Nanobody variants against a Fic family protein

The starting design is a nanobody that sits against a mostly helical surface of a Fic family protein from Gammaproteobacteria, using all three CDR loops. Every structure and every change in binding described here is a computer prediction, with nothing measured at the bench.

Target sequence: MFPPPNELQSYLLNLKKTFLPCTYIRRENTLEAITIVHVELILIHPFREGNGRLSRLLADVMAVQAGFQPLDYESWTQHLEQYIAAIHAELNLNYEPMKYWVNEALKAN

Starting nanobody: EVQLVESGGGLVQPGRSLTLSCAASGFIFSFYAMGWYRQAPGKQRELVAAIIGGETNYADSVKGRFTISRDNAKNSIYLQMNSLRPEDTALYYCAKAKRPLPGKFDPNAFDYWGQGTQVTVSS

Computed backbone of the complex, before any changes:
Amino acid sequence: MFPPPNELQSYLLNLKKTFLPCTYIRRENTLEAITIVHVELILIHPFREGNGRLSRLLADVMAVQAGFQPLDYESWTQHLEQYIAAIHAELNLNYEPMKYWVNEALKAN
Amino acid sequence: EVQLVESGGGLVQPGRSLTLSCAASGFIFSFYAMGWYRQAPGKQRELVAAIIGGETNYADSVKGRFTISRDNAKNSIYLQMNSLRPEDTALYYCAKAKRPLPGKFDPNAFDYWGQGTQVTVSS
């Protein structure tokens, strides 16, 4: 269930407090944190436009904070329909498809 | 698998205090909202306290007396219950949210519960 408009600011603040700074030691925790933040920002759609670009920018910042390279989005571009389907899977509380695509993008340093 | 194990319940006199603990495993603990529910005999389970992204929320009946806290290093949450009253008598459950950041006091936000720990406040 997504927040109503009057709770959006509180939700975004809690998202920040829960996941940032992204300085997790284990790669699997970084992967899950980026996955959640990425898809939640896209789905809660806090701005009229640019939410996709914002969610990717934040994912890159999180990766760098955790000691990885910025994400490599080539696989998402090549498999756009599957990436979009992964965004919609979160509507059923299923983050595994998006975690797969974030894992493909998350390069070792 | 998700496991939640409550402890710290017992029989206490009115006006006294108890601290409940819940040990969690099977998920990345710090990423998910956690809460405490209680269920008195013959009553529906009610949300008592929740910690969502660092914010705490309480039912009106316990506000000012109960404090929820979490220790991410120990994968644990706690409920400090002060000034206990007979009406606080219930089975207390630790709960994990379905998603990382549910809406405030959403009745469907939590779907994993432990076995519960009994708190009995009796004169």

Numbering runs sequentially along each chain, not by an antibody scheme. In CDR1, Phe31 lies among the target's Phe19, Tyr24, Asn29, Glu32 and Ala33, with the binder's Ile28 alongside. In CDR2, Glu55 hydrogen bonds to target Ser10. From CDR3, Arg99 forms salt bridges with target Glu40 and Glu90, Lys98 leans on target Leu93, Pro100 meets target Phe19, Ile36 and Tyr95, and Leu101 covers target Tyr11, Asn14 and Leu15. All swaps are in the nanobody, and each mutant is built on and compared with the current lead, initially this design.

1. Phenylalanine 31 goes to tyrosine and leucine 101 to tryptophan. The phenylalanine occupies the patch around target Phe19 and Tyr24, and the leucine rests against target Tyr11, Asn14 and Leu15. The mutant comes out far behind in the prediction and cannot be placed reliably on the target. Both swaps add bulk, so crowding is plausible, but either could be responsible.

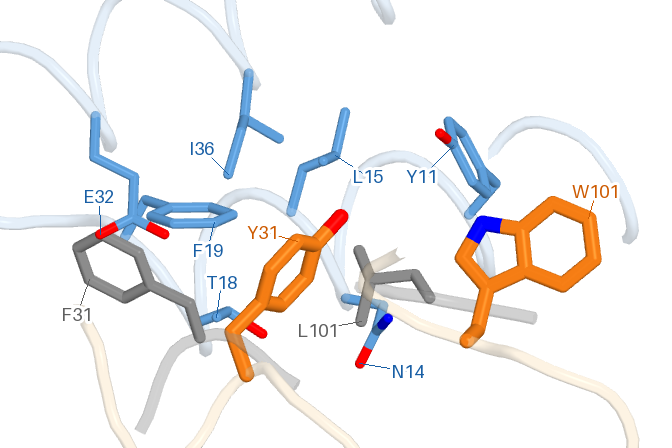
Phenylalanine 31 to tyrosine and leucine 101 to tryptophan, with old side chains gray, new ones orange, and target residues including Tyr11, Leu15 and Phe19 blue. Dashes in these pictures mark polar contacts in a single prediction; the text goes by what most predictions agree on, which may be fewer bonds.

2. This mutant changes isoleucine 28 to leucine and phenylalanine 31 to leucine. Both original residues contact target Asn29 and Glu32, and the ring also reaches Phe19, Tyr24 and Ala33. The prediction puts the pair far behind, with no dependable binding geometry. Since both positions remain hydrophobic, shape probably matters at one or both.

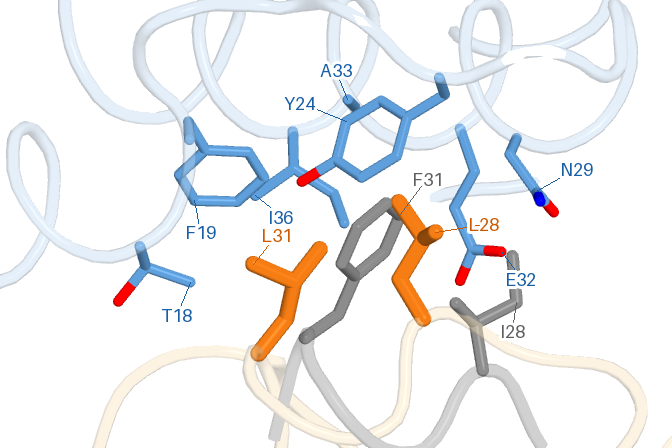
Isoleucine 28 and phenylalanine 31 each to leucine, near target Phe19, Tyr24, Asn29 and Glu32.

3. Phenylalanine 31 to leucine is now paired with arginine 99 to phenylalanine. The old ring sits by target Phe19 and Tyr24; the arginine, besides bridging to target Glu40 and Glu90, hydrogen bonds to Tyr11 and the Met1 backbone and touches Leu93. The mutant falls far behind, and its predicted placement is uncertain. Phenylalanine cannot pair with the glutamates, though that likely cost cannot be separated from the change at 31.

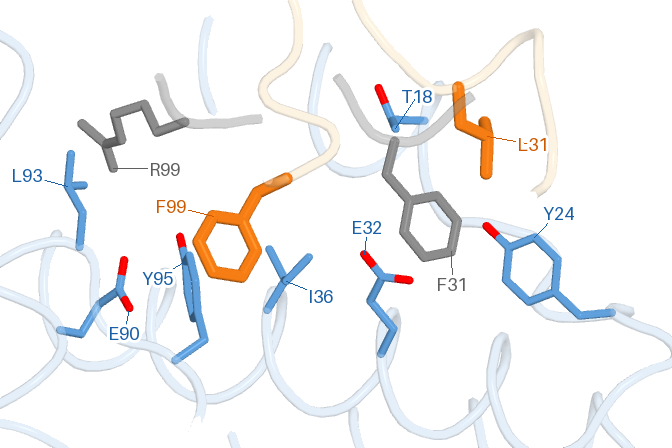
Phenylalanine 31 to leucine and arginine 99 to phenylalanine, with target Tyr24, Glu32, Glu90 and Leu93.

4. The swaps are phenylalanine 31 to histidine, at the target's Phe19 and Tyr24 patch, and glutamate 55 to tyrosine, where the acid hydrogen bonds to target Ser10. This one comes out behind in the prediction. Its new contacts cannot be read with confidence; a more polar ring at 31 or the missing carboxylate at 55 could account for the result.

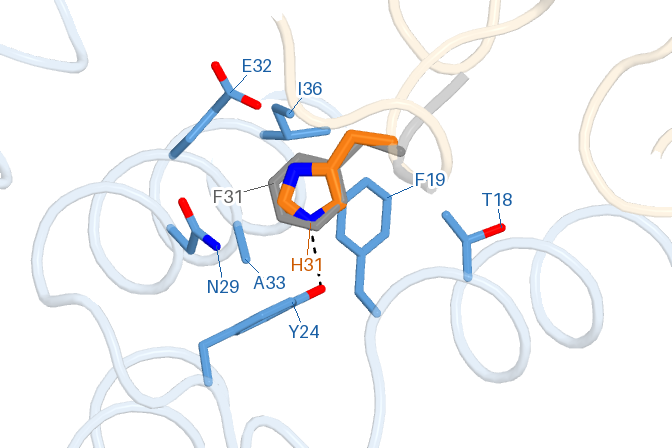
Phenylalanine 31 to histidine, among target Phe19, Tyr24, Glu32 and Ala33.

5. Glycine 54, which has no consistent target contact, goes to aspartate, and leucine 101, against target Tyr11, Asn14 and Leu15, goes to isoleucine. The mutant comes out ahead in the prediction and becomes the current lead. Asp54 lies against target Lys17 and forms a salt bridge with it, Ile101 keeps the leucine's partners, and the binder's Glu55 gains a hydrogen bond to target Asn14. The charge pair is an attractive explanation, but neither swap is tested alone.

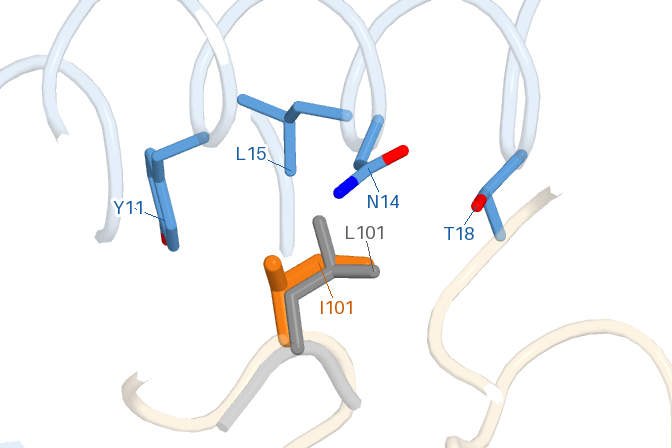
Leucine 101 to isoleucine, against target Tyr11, Asn14, Leu15 and Thr18.

6. Isoleucine 101 to tyrosine alters the side chain facing target Tyr11, Asn14 and Leu15. In the prediction it lands far behind the current lead, without a trustworthy docked arrangement. This stretch of helix probably has room for a compact aliphatic group but not a large aromatic one, which would also fit the earlier tryptophan mutant.

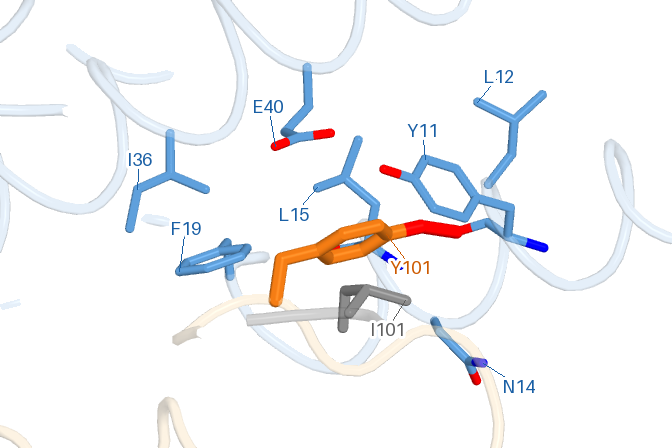
Isoleucine 101 to tyrosine, with target Tyr11, Leu15, Phe19 and Ile36.

7. Isoleucine 52, which only grazes target Asn14, is changed to tyrosine. The mutant comes out far behind, and the prediction finds no convincing way to seat it. So light an original contact does little to explain the loss. The larger ring may collide with the helix or disturb the shape of CDR2.

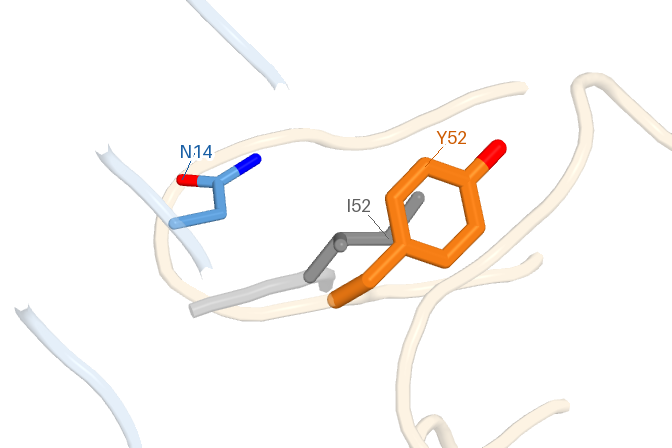
Isoleucine 52 to tyrosine, beside target Asn14.

8. Here phenylalanine 31 goes to leucine and isoleucine 52 to aspartate. The first nestles by target Phe19 and Tyr24, while the second brushes target Asn14. The predicted result is far behind the current lead, with the complex poorly defined. Losing the ring and putting a charge in a hydrophobic position could each contribute.

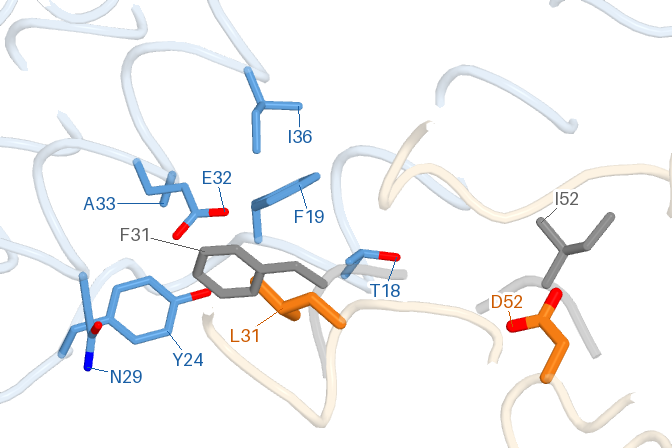
Phenylalanine 31 to leucine and isoleucine 52 to aspartate, with target Thr18, Phe19, Tyr24 and Glu32.

9. Lysine 98 to arginine keeps the positive charge on a side chain lying along target Leu93. It comes out behind in the prediction, so lysine stays. Arg98 still contacts Leu93, but the hydrogen bond from binder Glu55 to target Asn14 disappears. Perhaps the broader guanidinium group shifts the nanobody enough to be felt in CDR2.

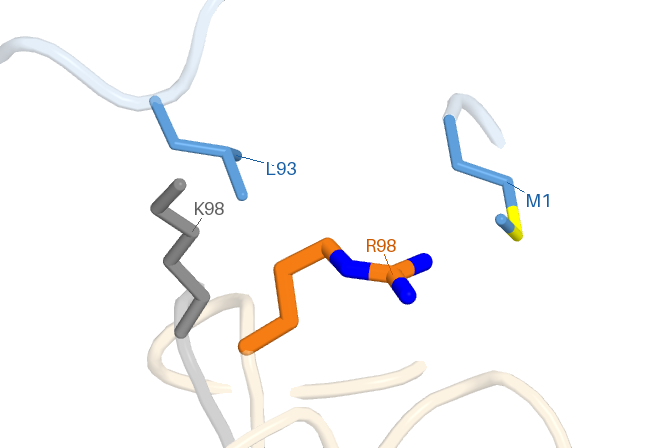
Lysine 98 to arginine, near target Met1 and Leu93.

10. Glycine 103, in glancing contact with target Glu7, is swapped to proline. The prediction places this mutant ahead, and it takes over as the current lead. The new ring rests against target Pro3 in the N-terminal loop. Proline adds nonpolar surface and restricts the backbone, so it may also hold CDR3 in a suitable shape.

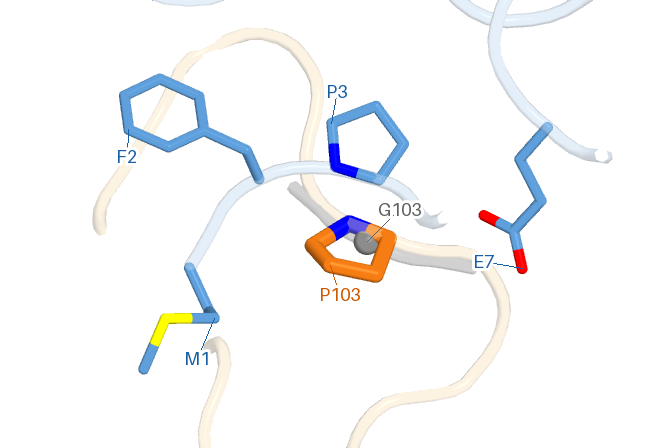
Glycine 103 to proline, with target Met1, Phe2, Pro3 and Glu7.

11. Phenylalanine 31 to valine replaces the ring that, in the current lead, touches target Phe19, Tyr24, Glu32 and Ala33. Valine comes out far behind in the prediction, with no reliable placement. With nothing else changed, the loss belongs to position 31, where a short branched side chain probably cannot span the patch.

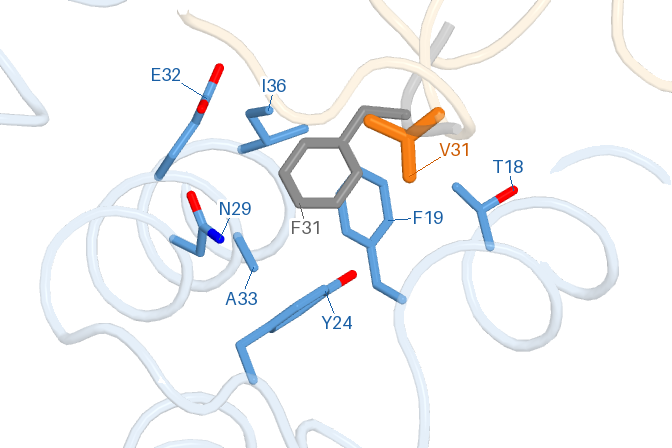
Phenylalanine 31 to valine, among target Phe19, Tyr24, Glu32 and Ala33.

12. Phenylalanine 31 to valine is combined with isoleucine 52 to alanine. The ring has the same target neighbors, and the isoleucine in this lead lies against target Asn14. This mutant also trails far behind in the prediction, its orientation unresolved. Valine alone is enough for a large loss, so little can be concluded about the alanine.

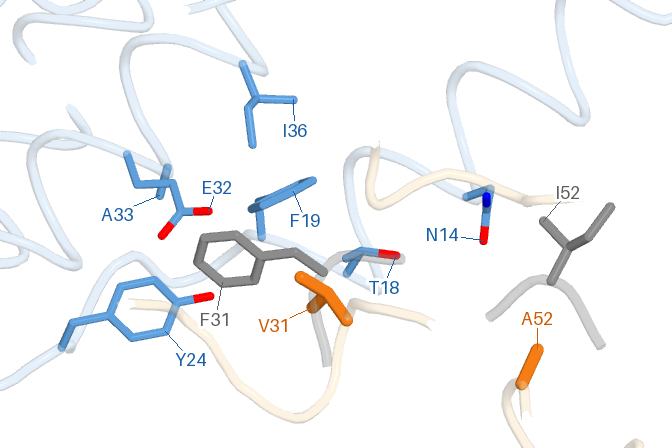
Phenylalanine 31 to valine and isoleucine 52 to alanine, with target Asn14, Phe19 and Tyr24.

13. Arginine 99 goes to tryptophan and aspartate 111 to isoleucine. The arginine pairs with target Glu40 and Glu90 and contacts Phe2 and Leu93; the aspartate just reaches target Leu93. The mutant comes out far behind in the prediction. Trp99 retains only Leu93, Ile111 makes no lasting contact, and binder Lys104 loses its backbone hydrogen bond to target Glu7, although binder Glu55 gains one to target Ser10. The missing salt bridges are the likeliest cause, but the swap at 111 may contribute.

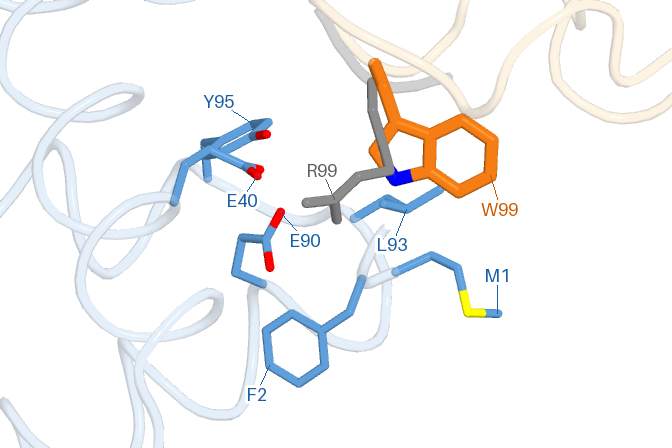
Arginine 99 to tryptophan, with target Phe2, Glu40, Glu90 and Leu93.

14. Isoleucine 28, which lies against target Asn29 and Glu32, is changed to threonine. It comes out ahead in the prediction and is carried forward. Thr28 hydrogen bonds to Glu32, and binder Asp54 settles against target Lys17. A small hydroxyl-bearing side chain seems to suit these polar neighbors better than a hydrocarbon does.

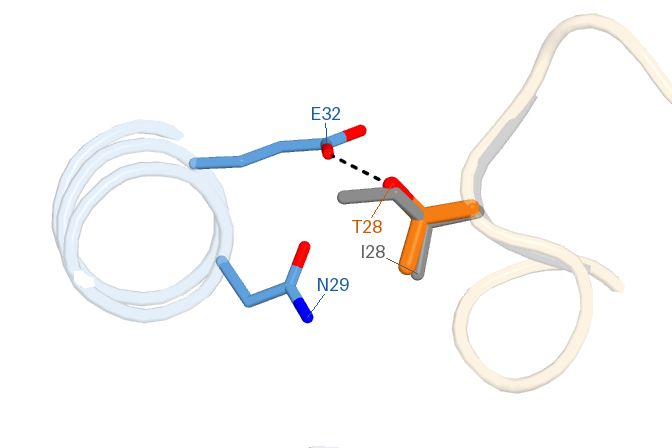
Isoleucine 28 to threonine, beside target Asn29 and Glu32.

15. Phenylalanine 31 to leucine is made on its own, where the ring contacts target Phe19, Tyr24, Asn29, Glu32 and Ala33. The prediction leaves it far behind the current lead and gives no credible complex. Hydrophobicity alone appears insufficient; the patch probably needs the ring's reach and flat face. This swap could by itself explain the earlier double mutants containing it.

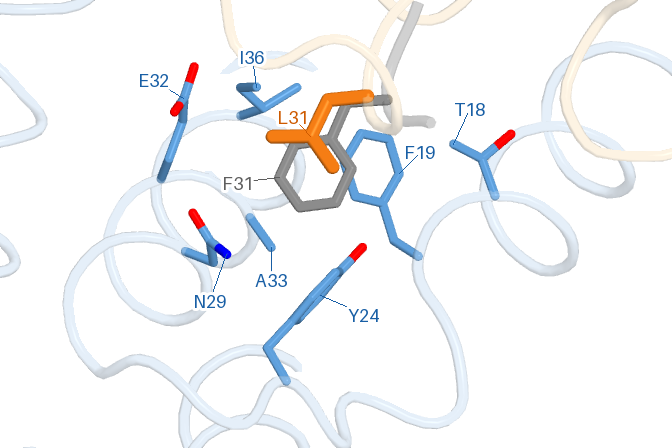
Phenylalanine 31 to leucine, among target Phe19, Tyr24, Asn29, Glu32 and Ala33.

16. Isoleucine 52 goes to valine and glycine 53 to alanine. Both only skim target Asn14 in this lead, and the glycine also brushes target Thr18. Together they come out ahead in the prediction, and both enter the current lead. Val52 and Ala53 now sit against Asn14. Removing a carbon at one position and adding one next door may fit CDR2 more closely to the helix, though their separate effects are unknown.

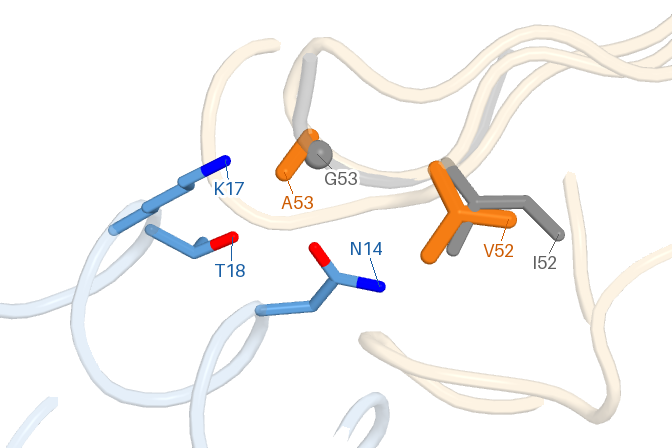
Isoleucine 52 to valine and glycine 53 to alanine, with target Asn14, Lys17 and Thr18.

17. This mutant takes tyrosine 32 to leucine and lysine 104 to tyrosine. Tyr32 lightly touches target Glu32 and Ile36, while Lys104 lies against target Glu7 and makes a backbone hydrogen bond to it. The pair drops far behind in the prediction, with a placement too uncertain to interpret. Tyr32 might support the binding loops, or a ring at 104 might upset the Glu7 contact.

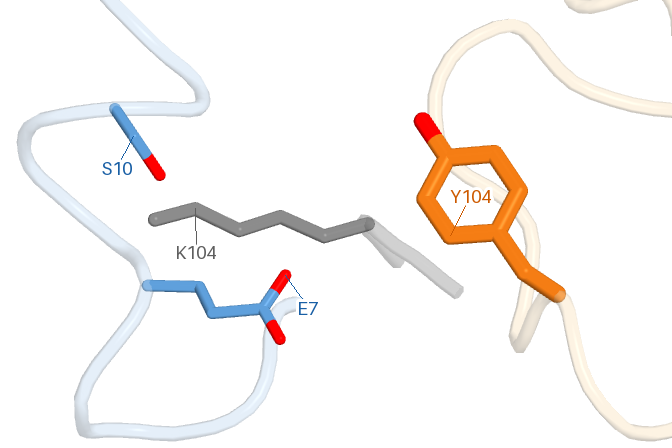
Lysine 104 to tyrosine near target Glu7 and Ser10, with the mutant laid onto the earlier design's pose.

18. Threonine 28, hydrogen bonded to target Glu32, goes to valine, and proline 103, now against target Phe2 and Pro4, goes to methionine. The mutant comes out behind in the prediction, and neither swap is kept. Val28 only grazes target Asn29 and Glu32, whereas Met103 spreads over target Met1 through Pro4. Binder Glu55 gains a hydrogen bond to target Ser10, but binder Arg99 and Lys104 lose their packing against target Phe2 and Glu7, respectively. The added contacts may not make up for the lost hydroxyl, the lost rigidity, or both.

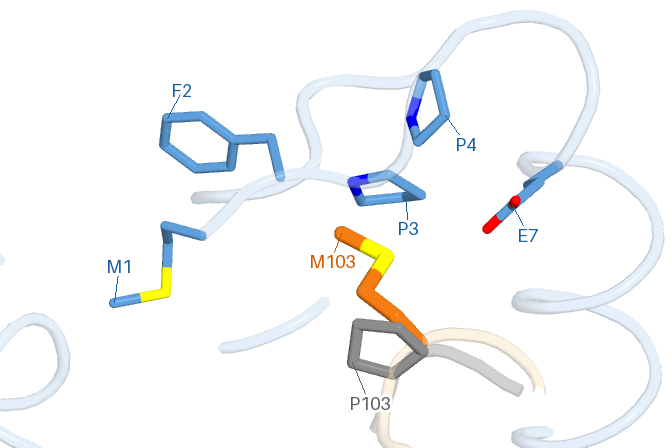
Proline 103 to methionine, with target Met1, Phe2, Pro3, Pro4 and Glu7.

The best design of the series is mutant 16, which comes out far ahead of the start in the prediction and has a confidently modelled interface. It carries Thr28, Val52, Ala53, Asp54, Ile101 and Pro103.

Final nanobody: EVQLVESGGGLVQPGRSLTLSCAASGFTFSFYAMGWYRQAPGKQRELVAAIVADETNYADSVKGRFTISRDNAKNSIYLQMNSLRPEDTALYYCAKAKRPIPPKFDPNAFDYWGQGTQVTVSS

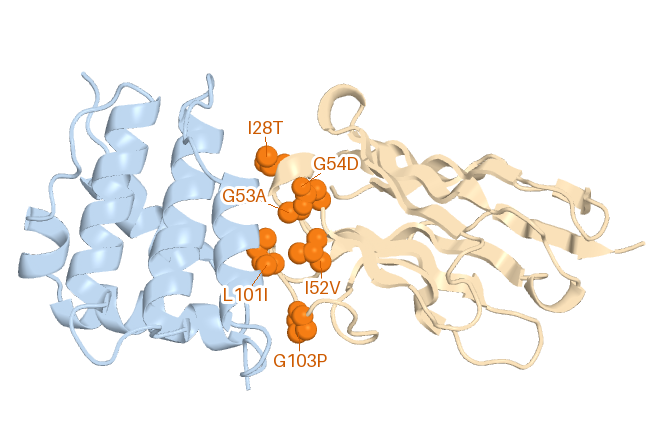
The whole final complex, with the target pale blue, the binder pale orange, and side chains that differ from the start as orange spheres.

Against this target, the predictions favor a binder anchored by phenylalanine at 31, in the target's Phe19 and Tyr24 patch, and probably by arginine at 99, paired with target Glu40 and Glu90. Around that arginine, the favored CDR3 has lysine at 98 along target Leu93, proline at 100 against target Phe19 and Ile36, and a compact aliphatic residue at 101 against target Tyr11 and Leu15. Proline at 103 and lysine at 104 meet the target's N-terminal loop.

At the polar edges, the predictions favor a small hydrogen bond donor at 28 for target Glu32. They also favor small nonpolar residues at 52 and 53 and glutamate at 55 around target Asn14, with an acid at 54 facing target Lys17, though these CDR2 preferences rest on paired swaps. The clearest things to avoid are aliphatic replacements at 31, tyrosine at 52 or 101, and, less severely, arginine at 98. Aromatic replacements at 99 also fare poorly in the predictions, in both cases alongside another swap.